# An antibody Fv against a helix-turn-helix protein

The starting design was an antibody Fv, modelled on a largely helical face of a helix-turn-helix domain-containing protein from Alphaproteobacteria.

Target sequence: MEIRQRIGWNLRRLRAGREITQEDFATDSGFDRGYISGVERGVRNPSILVLERIATALGVDVVELLDARKANEFAEQRRGGM

Starting design: VH: QVQLQQSGAELVRPGTSVKISCKASGYTSTFLHIGWVKQRPGHGLEWIGDILVSFGKTNYNEKFKGKATLTADTSSSTAYMQLSSLTSEDSAVYFCATRRRGGEYWGQGTTLTVSS VL: DIQMTQSSSSFSVSLGDRTTITCKASEDVLRFLAWFQQKPGNAPRLLISGASKLGTGVPSRFSGSGSGKDYTLSITSLQTEDVATYYCQQTLTPPYTFGGGTKLEIK

Structure prediction before any mutation:
């Protein structure tokens, strides 16, 4: 899984665990919704500081956004429902 | 239409502890960040820390570690700040605040007076 | 910690004039910058978030600009209700530090 896709799946995973919409997360964290949507789709290349800001807003360490195993497992769960 | 209601003014002696509450209402999501701010006359605004209520995850300004302890009760949507080992420098107005849908909501402030 | 500096602690401006308040960060805050208005006895009020986004219910005579380390709050057509202290705050990384404040008075 490409690194931006990994970050995107982990952001979706962490948001789902908090039952917060993409829109509410973005606005409550001071991000544009389109930017957060782009991060989740893996089409944005956020800086390390932006990643840390996202992780802080989620209440996790930035390594949670980079976790390869959890990203792959979450992505497979979404596809496995097909 | 989020509202933050803080507990009332406190008059306490040095060396004691106090616990200030901040209750959120009009809030339907479990994703609630509550930040805490100190204001002494002539000292402006100081960020103390915040808490993600549903998860208990805290961030502190290093200046306030050991002084402030942030906790929360998810079932009542209430955040708490305990201030310990009180001195006259802790006399201030304390605010809680949260950001929601491009707005920011502040409690009314809690005045703490530490007097010998 | 990111330090936020407001170089002017106070100044006086005539009614109807335009004024600017500046805020300098010790490092790039990537436009994670808010402006607040505070009147005596009240909680702060959000004016600007994200360096330039006008807060809900805030008059259009307020605007924000800047990037990197340097940010400004502009007030056009100054009115009597604009007498207040104004604070910037970086919102990129904890601790979310405030500037020292700029007190605005009307001549």
């Amino acid at each position: 899984m490409e690194i931006r896709q990994r970050i995107g799946w982990n952001l979706r995973r962490l948001r789902a665990g908090r039952e917060i919409t993409q829109e509410d997360f973005a606005t409550d964290s001071g991000f544009d919704r389109g930017y957060i949507s782009g991060v989740e789709r893996g089409v944005r290349n956020p800086s390390i500081l932006v990643l840390e800001r996202i992780a802080t807003a989620l209440g996790v360490d930035v390594v949670e956004l980079l976790d390869a195993r959890k990203a792959n497992e979450f992505a497979e769960q979404r596809r496995g429902g097909m | 239409q989020v509202q933050l209601q803080q507990s009332g003014a406190e008059l306490v002696r040095p060396g004691t502890s106090v616990k200030i509450s901040c209750k959120a209402s009009g809030y339907t999501s479990t994703f609630l960040h509550i930040g805490w701010v100190k204001q002494r006359p002539g000292h402006g605004l100081e960020w103390i820390g915040d808490i993600l209520v549903s998860f208990g995850k805290t961030n502190y300004n290093e200046k306030f570690k050991g002084k402030a302890t942030l906790t929360a009760d998810t079932s009542s949507s209430t955040a708490y700040m305990q201030l310990s080992s009180l001195t006259s420098e802790d006399s201030a107005v304390y605010f809680c605040a949260t950001r929601r849908r491009g707005g920011e909501y502040w409690g009314q402030g809690t005045t703490l007076t530490v007097s010998s | 910690d990111i330090q936020m500096t407001q170089s002017s602690s106070s100044f006086s401006v005539s009614l109807g004039d335009r004024t600017t308040i500046t805020c300098k960060a010790s490092e790039d805050v990537l436009r994670f910058l808010a402006w607040f208005q505070q009147k005596p006895g009240n909680a702060p009020r959000l004016l600007i978030s994200g360096a330039s986004k006008l807060g809900t219910g805030v008059p259009s005579r307020f605007s924000g600009s800047g990037s990197g380390k340097d940010y400004t709050l502009s007030i056009t057509s100054l009115q009597t209700e604009d007498v207040a202290t104004y604070y910037c705050q970086q919102t990129l990384t904890p601790p979310y530090t405030f500037g020292g404040g700029t007190k605005l008075e009307i001549k």

Numbering runs sequentially along each chain. Heavy-chain Phe31 lay against target Ile20 and Phe25, heavy-chain His33 hydrogen-bonded to the backbone of target Ala57, and heavy-chain Arg100 and Arg101 met the target's acidic Asp24 and Asp28. Light-chain Phe32 rested on target Phe31 and Arg53.

All structures and effects were computed rather than measured, by comparing each variant's predicted interface with that of the parent, the best design so far.

## Step 1: light-chain Leu30Glu

Leu30, in CDR-L1, only grazed target Ser47 and Val50. The Leu30Glu change seemed to help predicted binding greatly, and it was carried forward.

The glutamate hydrogen-bonded to Ser47, and light-chain Phe32 gained contact with Val50. A carboxylate probably suited this spot because it could accept a hydrogen bond, which leucine's side chain could not.

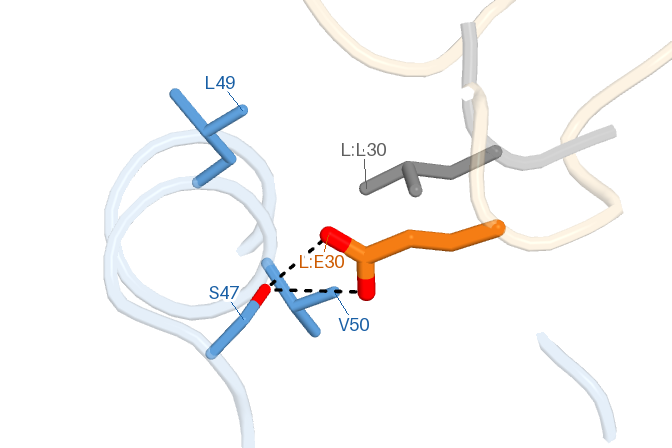
Light-chain Leu30Glu, with the old side chain gray, the new one orange, and target Ser47, Leu49 and Val50 blue. These views use one predicted model apiece and draw its polar contacts as dashes; the text goes by what most predictions agree on, which may be fewer bonds.

## Step 2: heavy-chain Leu52Ile and Arg101Lys

Leu52, in CDR-H2, skimmed target Ala57, Leu58 and Gly59, while Arg101, in CDR-H3, only brushed target Thr27 in this comparison. With Leu52Ile and Arg101Lys together, predicted affinity held, and the parent stayed.

Both new residues made only glancing contacts. These conservative swaps apparently preserved the chemistry without adding anything useful.

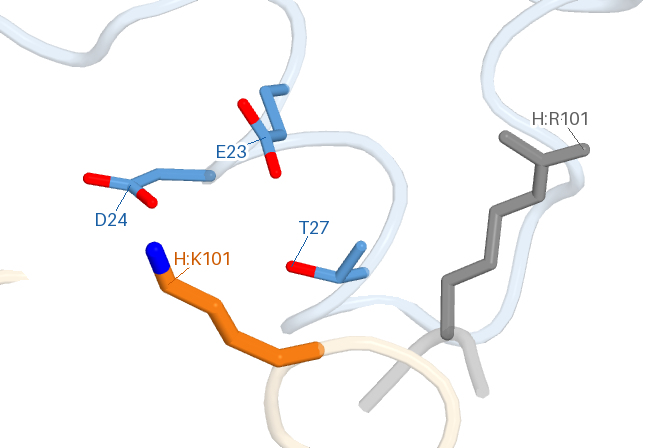
Heavy-chain Arg101Lys near target Glu23, Asp24 and Thr27, with the old binder laid onto the new pose.

## Step 3: heavy-chain Leu52Gln and light-chain Phe32Val

Heavy-chain Leu52 lay loosely by target residues 57 to 59, whereas light-chain Phe32 pressed against target Phe31, Val50 and Arg53. Introduced together, Leu52Gln and Phe32Val severely compromised predicted affinity and were dropped.

The variant could not be placed reliably on the target. Losing a ring with three packing partners was a plausible cause, but its effect could not be separated from that of the polar glutamine.

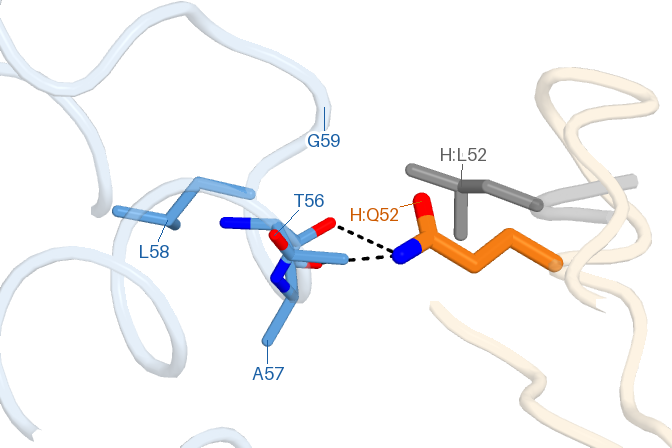
Heavy-chain Leu52Gln with target Thr56, Ala57, Leu58 and Gly59.

## Step 4: light-chain Phe32Trp

Here the ring lying against target Phe31, Val50 and Arg53 was enlarged. The Phe32Trp change seemed to hurt modelled binding, so phenylalanine stayed.

Tryptophan reached the same three residues, leaving the loss unexplained by contacts alone. Its bulkier indole may have fitted less comfortably.

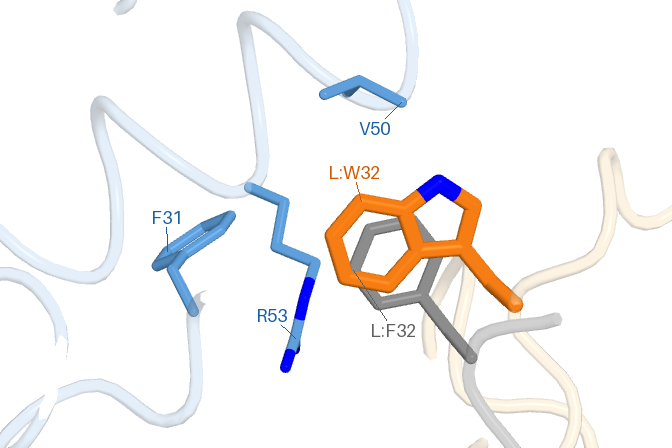
Light-chain Phe32Trp with target Phe31, Val50 and Arg53.

## Step 5: light-chain Leu92Phe

Leu92, in CDR-L3, sat against target Leu49. As a result of Leu92Phe, predicted affinity fell sharply, and the parent stood.

Phenylalanine still met Leu49, and heavy-chain Phe31 picked up target Arg18. However, light-chain Glu30 lost its hydrogen bond, light-chain Phe32 lost target Val50, and heavy-chain His33 lost its packing against target Ala57. The larger side chain probably shifted the whole Fv.

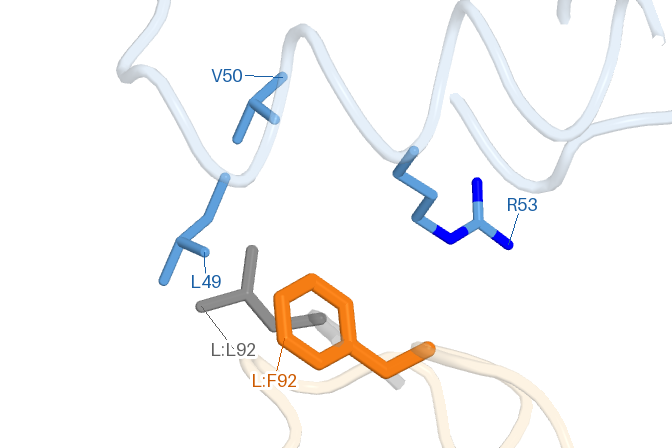
Light-chain Leu92Phe with target Leu49, Val50 and Arg53.

## Step 6: heavy-chain Phe31Ala

This CDR-H1 phenylalanine covered target Ile20, Phe25, Asp28 and Ala57. Introduced into the binder, Phe31Ala gave a lower computed affinity and was not kept.

Alanine retained only Ile20. A methyl group was presumably too small to cover this largely hydrophobic patch.

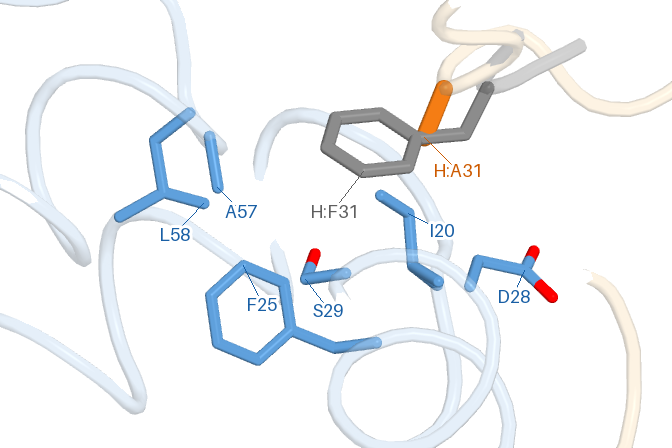
Heavy-chain Phe31Ala with target Ile20, Phe25, Asp28, Ser29, Ala57 and Leu58.

## Step 7: light-chain Leu92Pro

Proline replaced the leucine resting on target Leu49. The change seemed to hurt predicted binding badly and was discarded.

No dependable pose emerged, so there were no new contacts to read. Proline may have both removed the leucine's packing and distorted the CDR-L3 backbone.

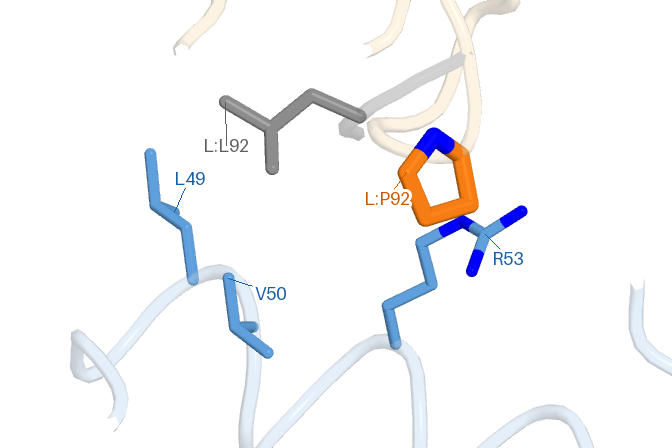
Light-chain Leu92Pro, laid onto the earlier design's pose, with target Leu49, Val50 and Arg53.

## Step 8: light-chain Thr93Ile

Thr93, next along CDR-L3, made only marginal contact with target Leu49. As a result of Thr93Ile, predicted affinity increased, and the variant became the parent.

Isoleucine settled against Leu49, and light-chain Tyr96 gained packing against target Arg53. Exchanging a hydroxyl for hydrocarbon, while keeping the beta branch, likely gave the target leucine a better partner.

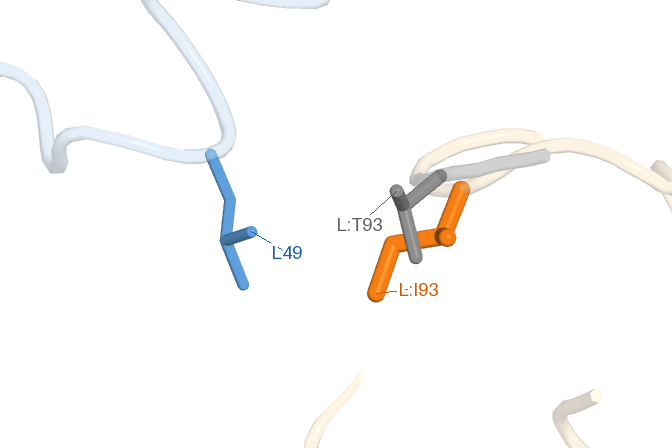
Light-chain Thr93Ile with target Leu49.

## Step 9: heavy-chain Arg101Lys

In this parent, Arg101 formed a salt bridge with target Asp24 and a backbone hydrogen bond to target Asp28. Introduced alone, Arg101Lys conserved the expected affinity, and the parent was retained.

Lysine made both interactions, although heavy-chain Arg100 lost its own bridge to Asp24. Either cationic side chain appeared adequate at position 101.

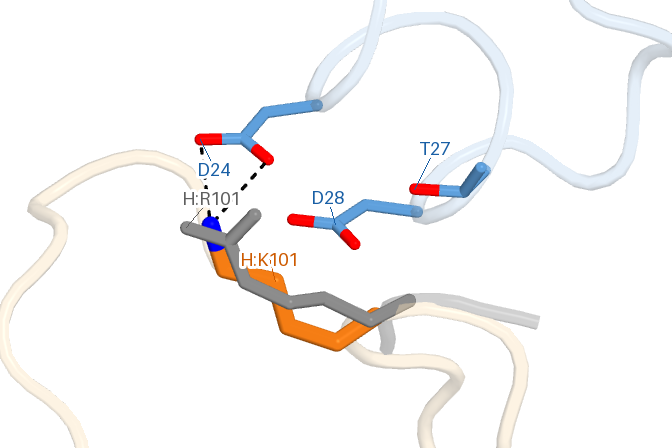
Heavy-chain Arg101Lys with target Asp24, Thr27 and Asp28.

## Step 10: light-chain Leu92Gly

Leu92 by now contacted both target Leu49 and Val50. The Leu92Gly change seemed to do great harm to modelled binding, and leucine stayed.

The variant's placement was uncertain. Glycine offered no side chain to the hydrophobic pair and may also have loosened the loop.

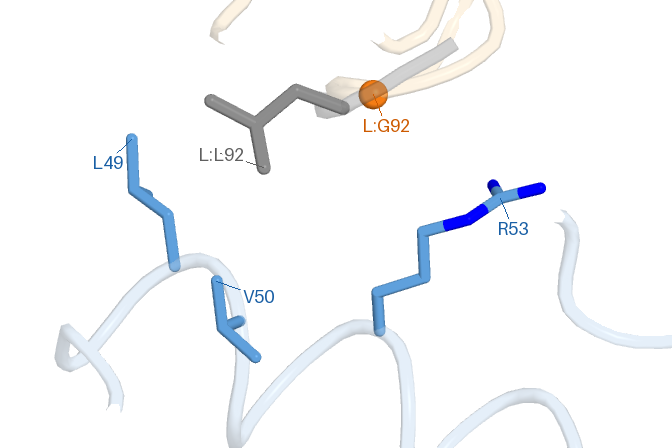
Light-chain Leu92Gly with target Leu49, Val50 and Arg53.

## Step 11: light-chain Tyr96Trp

Tyr96, in CDR-L3, leaned on target Arg53. As a result of Tyr96Trp, computed affinity decreased, and the change was dropped.

Tryptophan scarcely reached Arg53. Heavy-chain Arg101 gained contact with target Glu23, but heavy-chain His33 lost both its hydrogen bond and its packing with target Ala57. The larger ring may have disturbed how the neighbouring heavy chain sat.

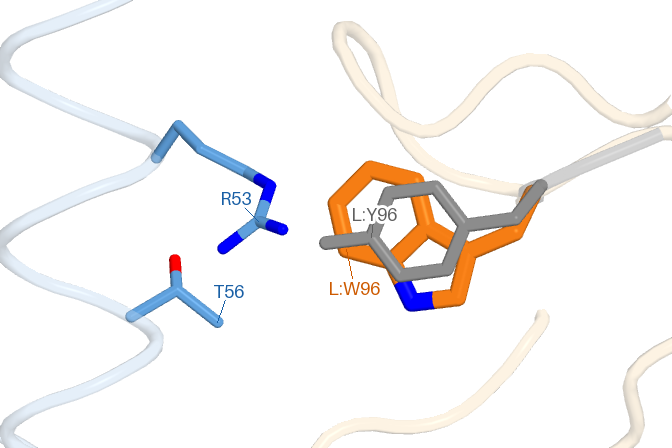
Light-chain Tyr96Trp with target Arg53 and Thr56.

## Step 12: heavy-chain Phe55Tyr and light-chain Pro94Ile

Phe55, in CDR-H2, lay against target Arg18, while Pro94, in CDR-L3, had no consistent target contact. Introduced together, Phe55Tyr and Pro94Ile improved predicted affinity, and both were carried forward.

Tyrosine kept the Arg18 contact, and isoleucine just brushed target Thr56. These small differences did not explain the gain. A more polar ring beside arginine or a backbone freed of proline might have contributed, but neither change was tested alone.

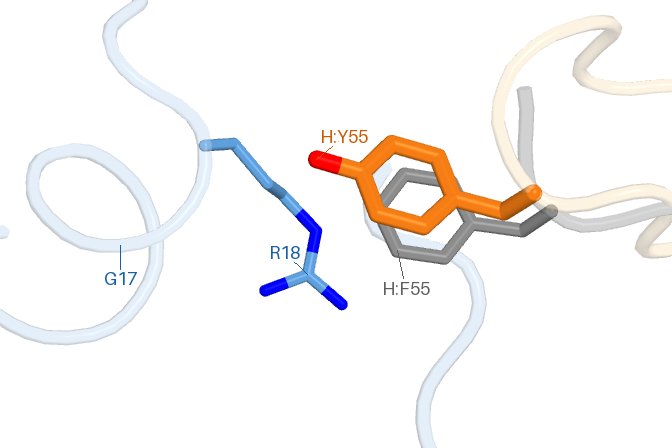
Heavy-chain Phe55Tyr with target Gly17 and Arg18.

## Step 13: light-chain Glu30Leu

Glu30, hydrogen-bonded to target Ser47, was returned to leucine. The reversal seemed to hurt predicted binding greatly, so glutamate remained.

Leucine again only grazed Ser47 and Val50 of the target. Light-chain Phe32 and Leu92 both lost Val50, and heavy-chain Arg99 lost target Gly30. This suggested that the hydrogen bond also steadied the surrounding packing.

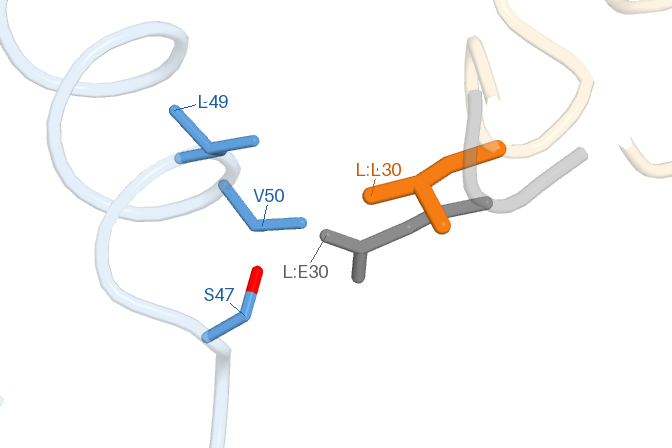
Light-chain Glu30Leu with target Ser47, Leu49 and Val50.

## Step 14: heavy-chain Arg100Phe

Arg100, in CDR-H3, formed salt bridges with target Asp24 and Asp28 and lay against the latter. After Arg100Phe, predicted affinity held, leaving the parent in place.

Phenylalanine lost both bridges and hardly met Asp28. The bridges may have been worth little overall, as often happens when water competes for the charges.

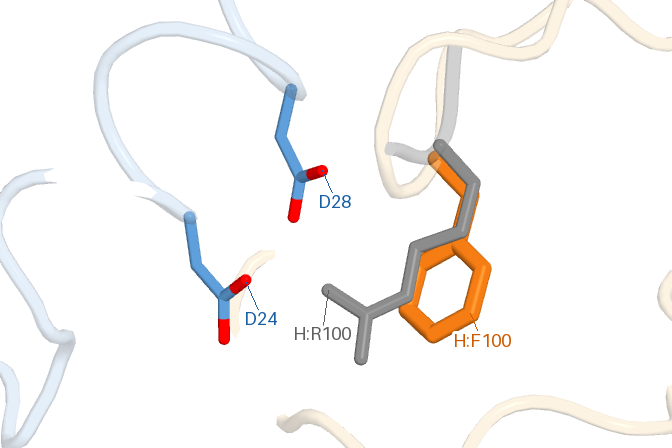
Heavy-chain Arg100Phe with target Asp24 and Asp28.

## Step 15: heavy-chain Arg100Tyr

The same arginine, paired with target Asp24 and Asp28, was changed to tyrosine. Introduced into the binder, Arg100Tyr left modelled affinity about the same and was not adopted.

Tyrosine only skimmed Asp28. Heavy-chain Arg101, however, gained packing against Asp24 and a bridge to Asp28, and heavy-chain Gly102 made a backbone-to-backbone hydrogen bond with target Thr27. These neighbours may have compensated, although phenylalanine had been tolerated without such gains.

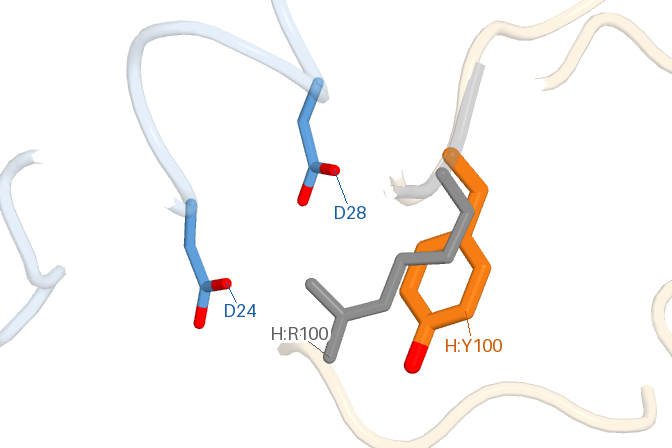
Heavy-chain Arg100Tyr with target Asp24 and Asp28.

## The final design and what the target favors

The best design came from step 12 and carried light-chain Leu30Glu, Thr93Ile and Pro94Ile with heavy-chain Phe55Tyr. Its interface was modelled with confidence, and its predicted binding was far better than that of the start.

Final design: VH: QVQLQQSGAELVRPGTSVKISCKASGYTSTFLHIGWVKQRPGHGLEWIGDILVSYGKTNYNEKFKGKATLTADTSSSTAYMQLSSLTSEDSAVYFCATRRRGGEYWGQGTTLTVSS VL: DIQMTQSSSSFSVSLGDRTTITCKASEDVERFLAWFQQKPGNAPRLLISGASKLGTGVPSRFSGSGSGKDYTLSITSLQTEDVATYYCQQTLIIPYTFGGGTKLEIK

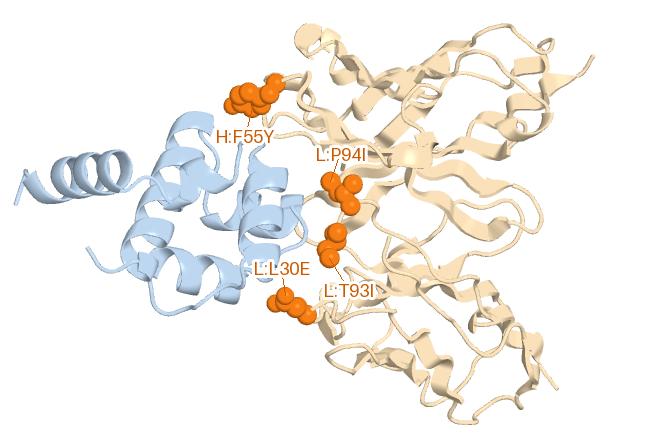
The final complex, with the target pale blue, the binder pale orange, and side chains differing from the start as orange spheres.

On the light chain, the predictions favored a close fit to the target stretch from Ser47 to Arg53. That meant a hydrogen-bonding glutamate at 30, aliphatic leucine and isoleucine at 92 and 93, phenylalanine at 32 and tyrosine at 96.

On the heavy chain, they favored a ring over a small residue at 31, covering target Ile20 and Phe25. Heavy-chain His33 was never varied, but it lost contact with target Ala57 in two poorer variants. Heavy-chain Tyr55 and light-chain Ile94 were supported only as a pair. The target's acidic patch was more forgiving, accepting aromatics at heavy-chain 100 and lysine at 101.

The predictions argued against leucine at light-chain 30, tryptophan at light-chain 32 or 96, and phenylalanine, proline or glycine at light-chain 92. On this face, matching shape and polarity appeared to matter more than adding bulk.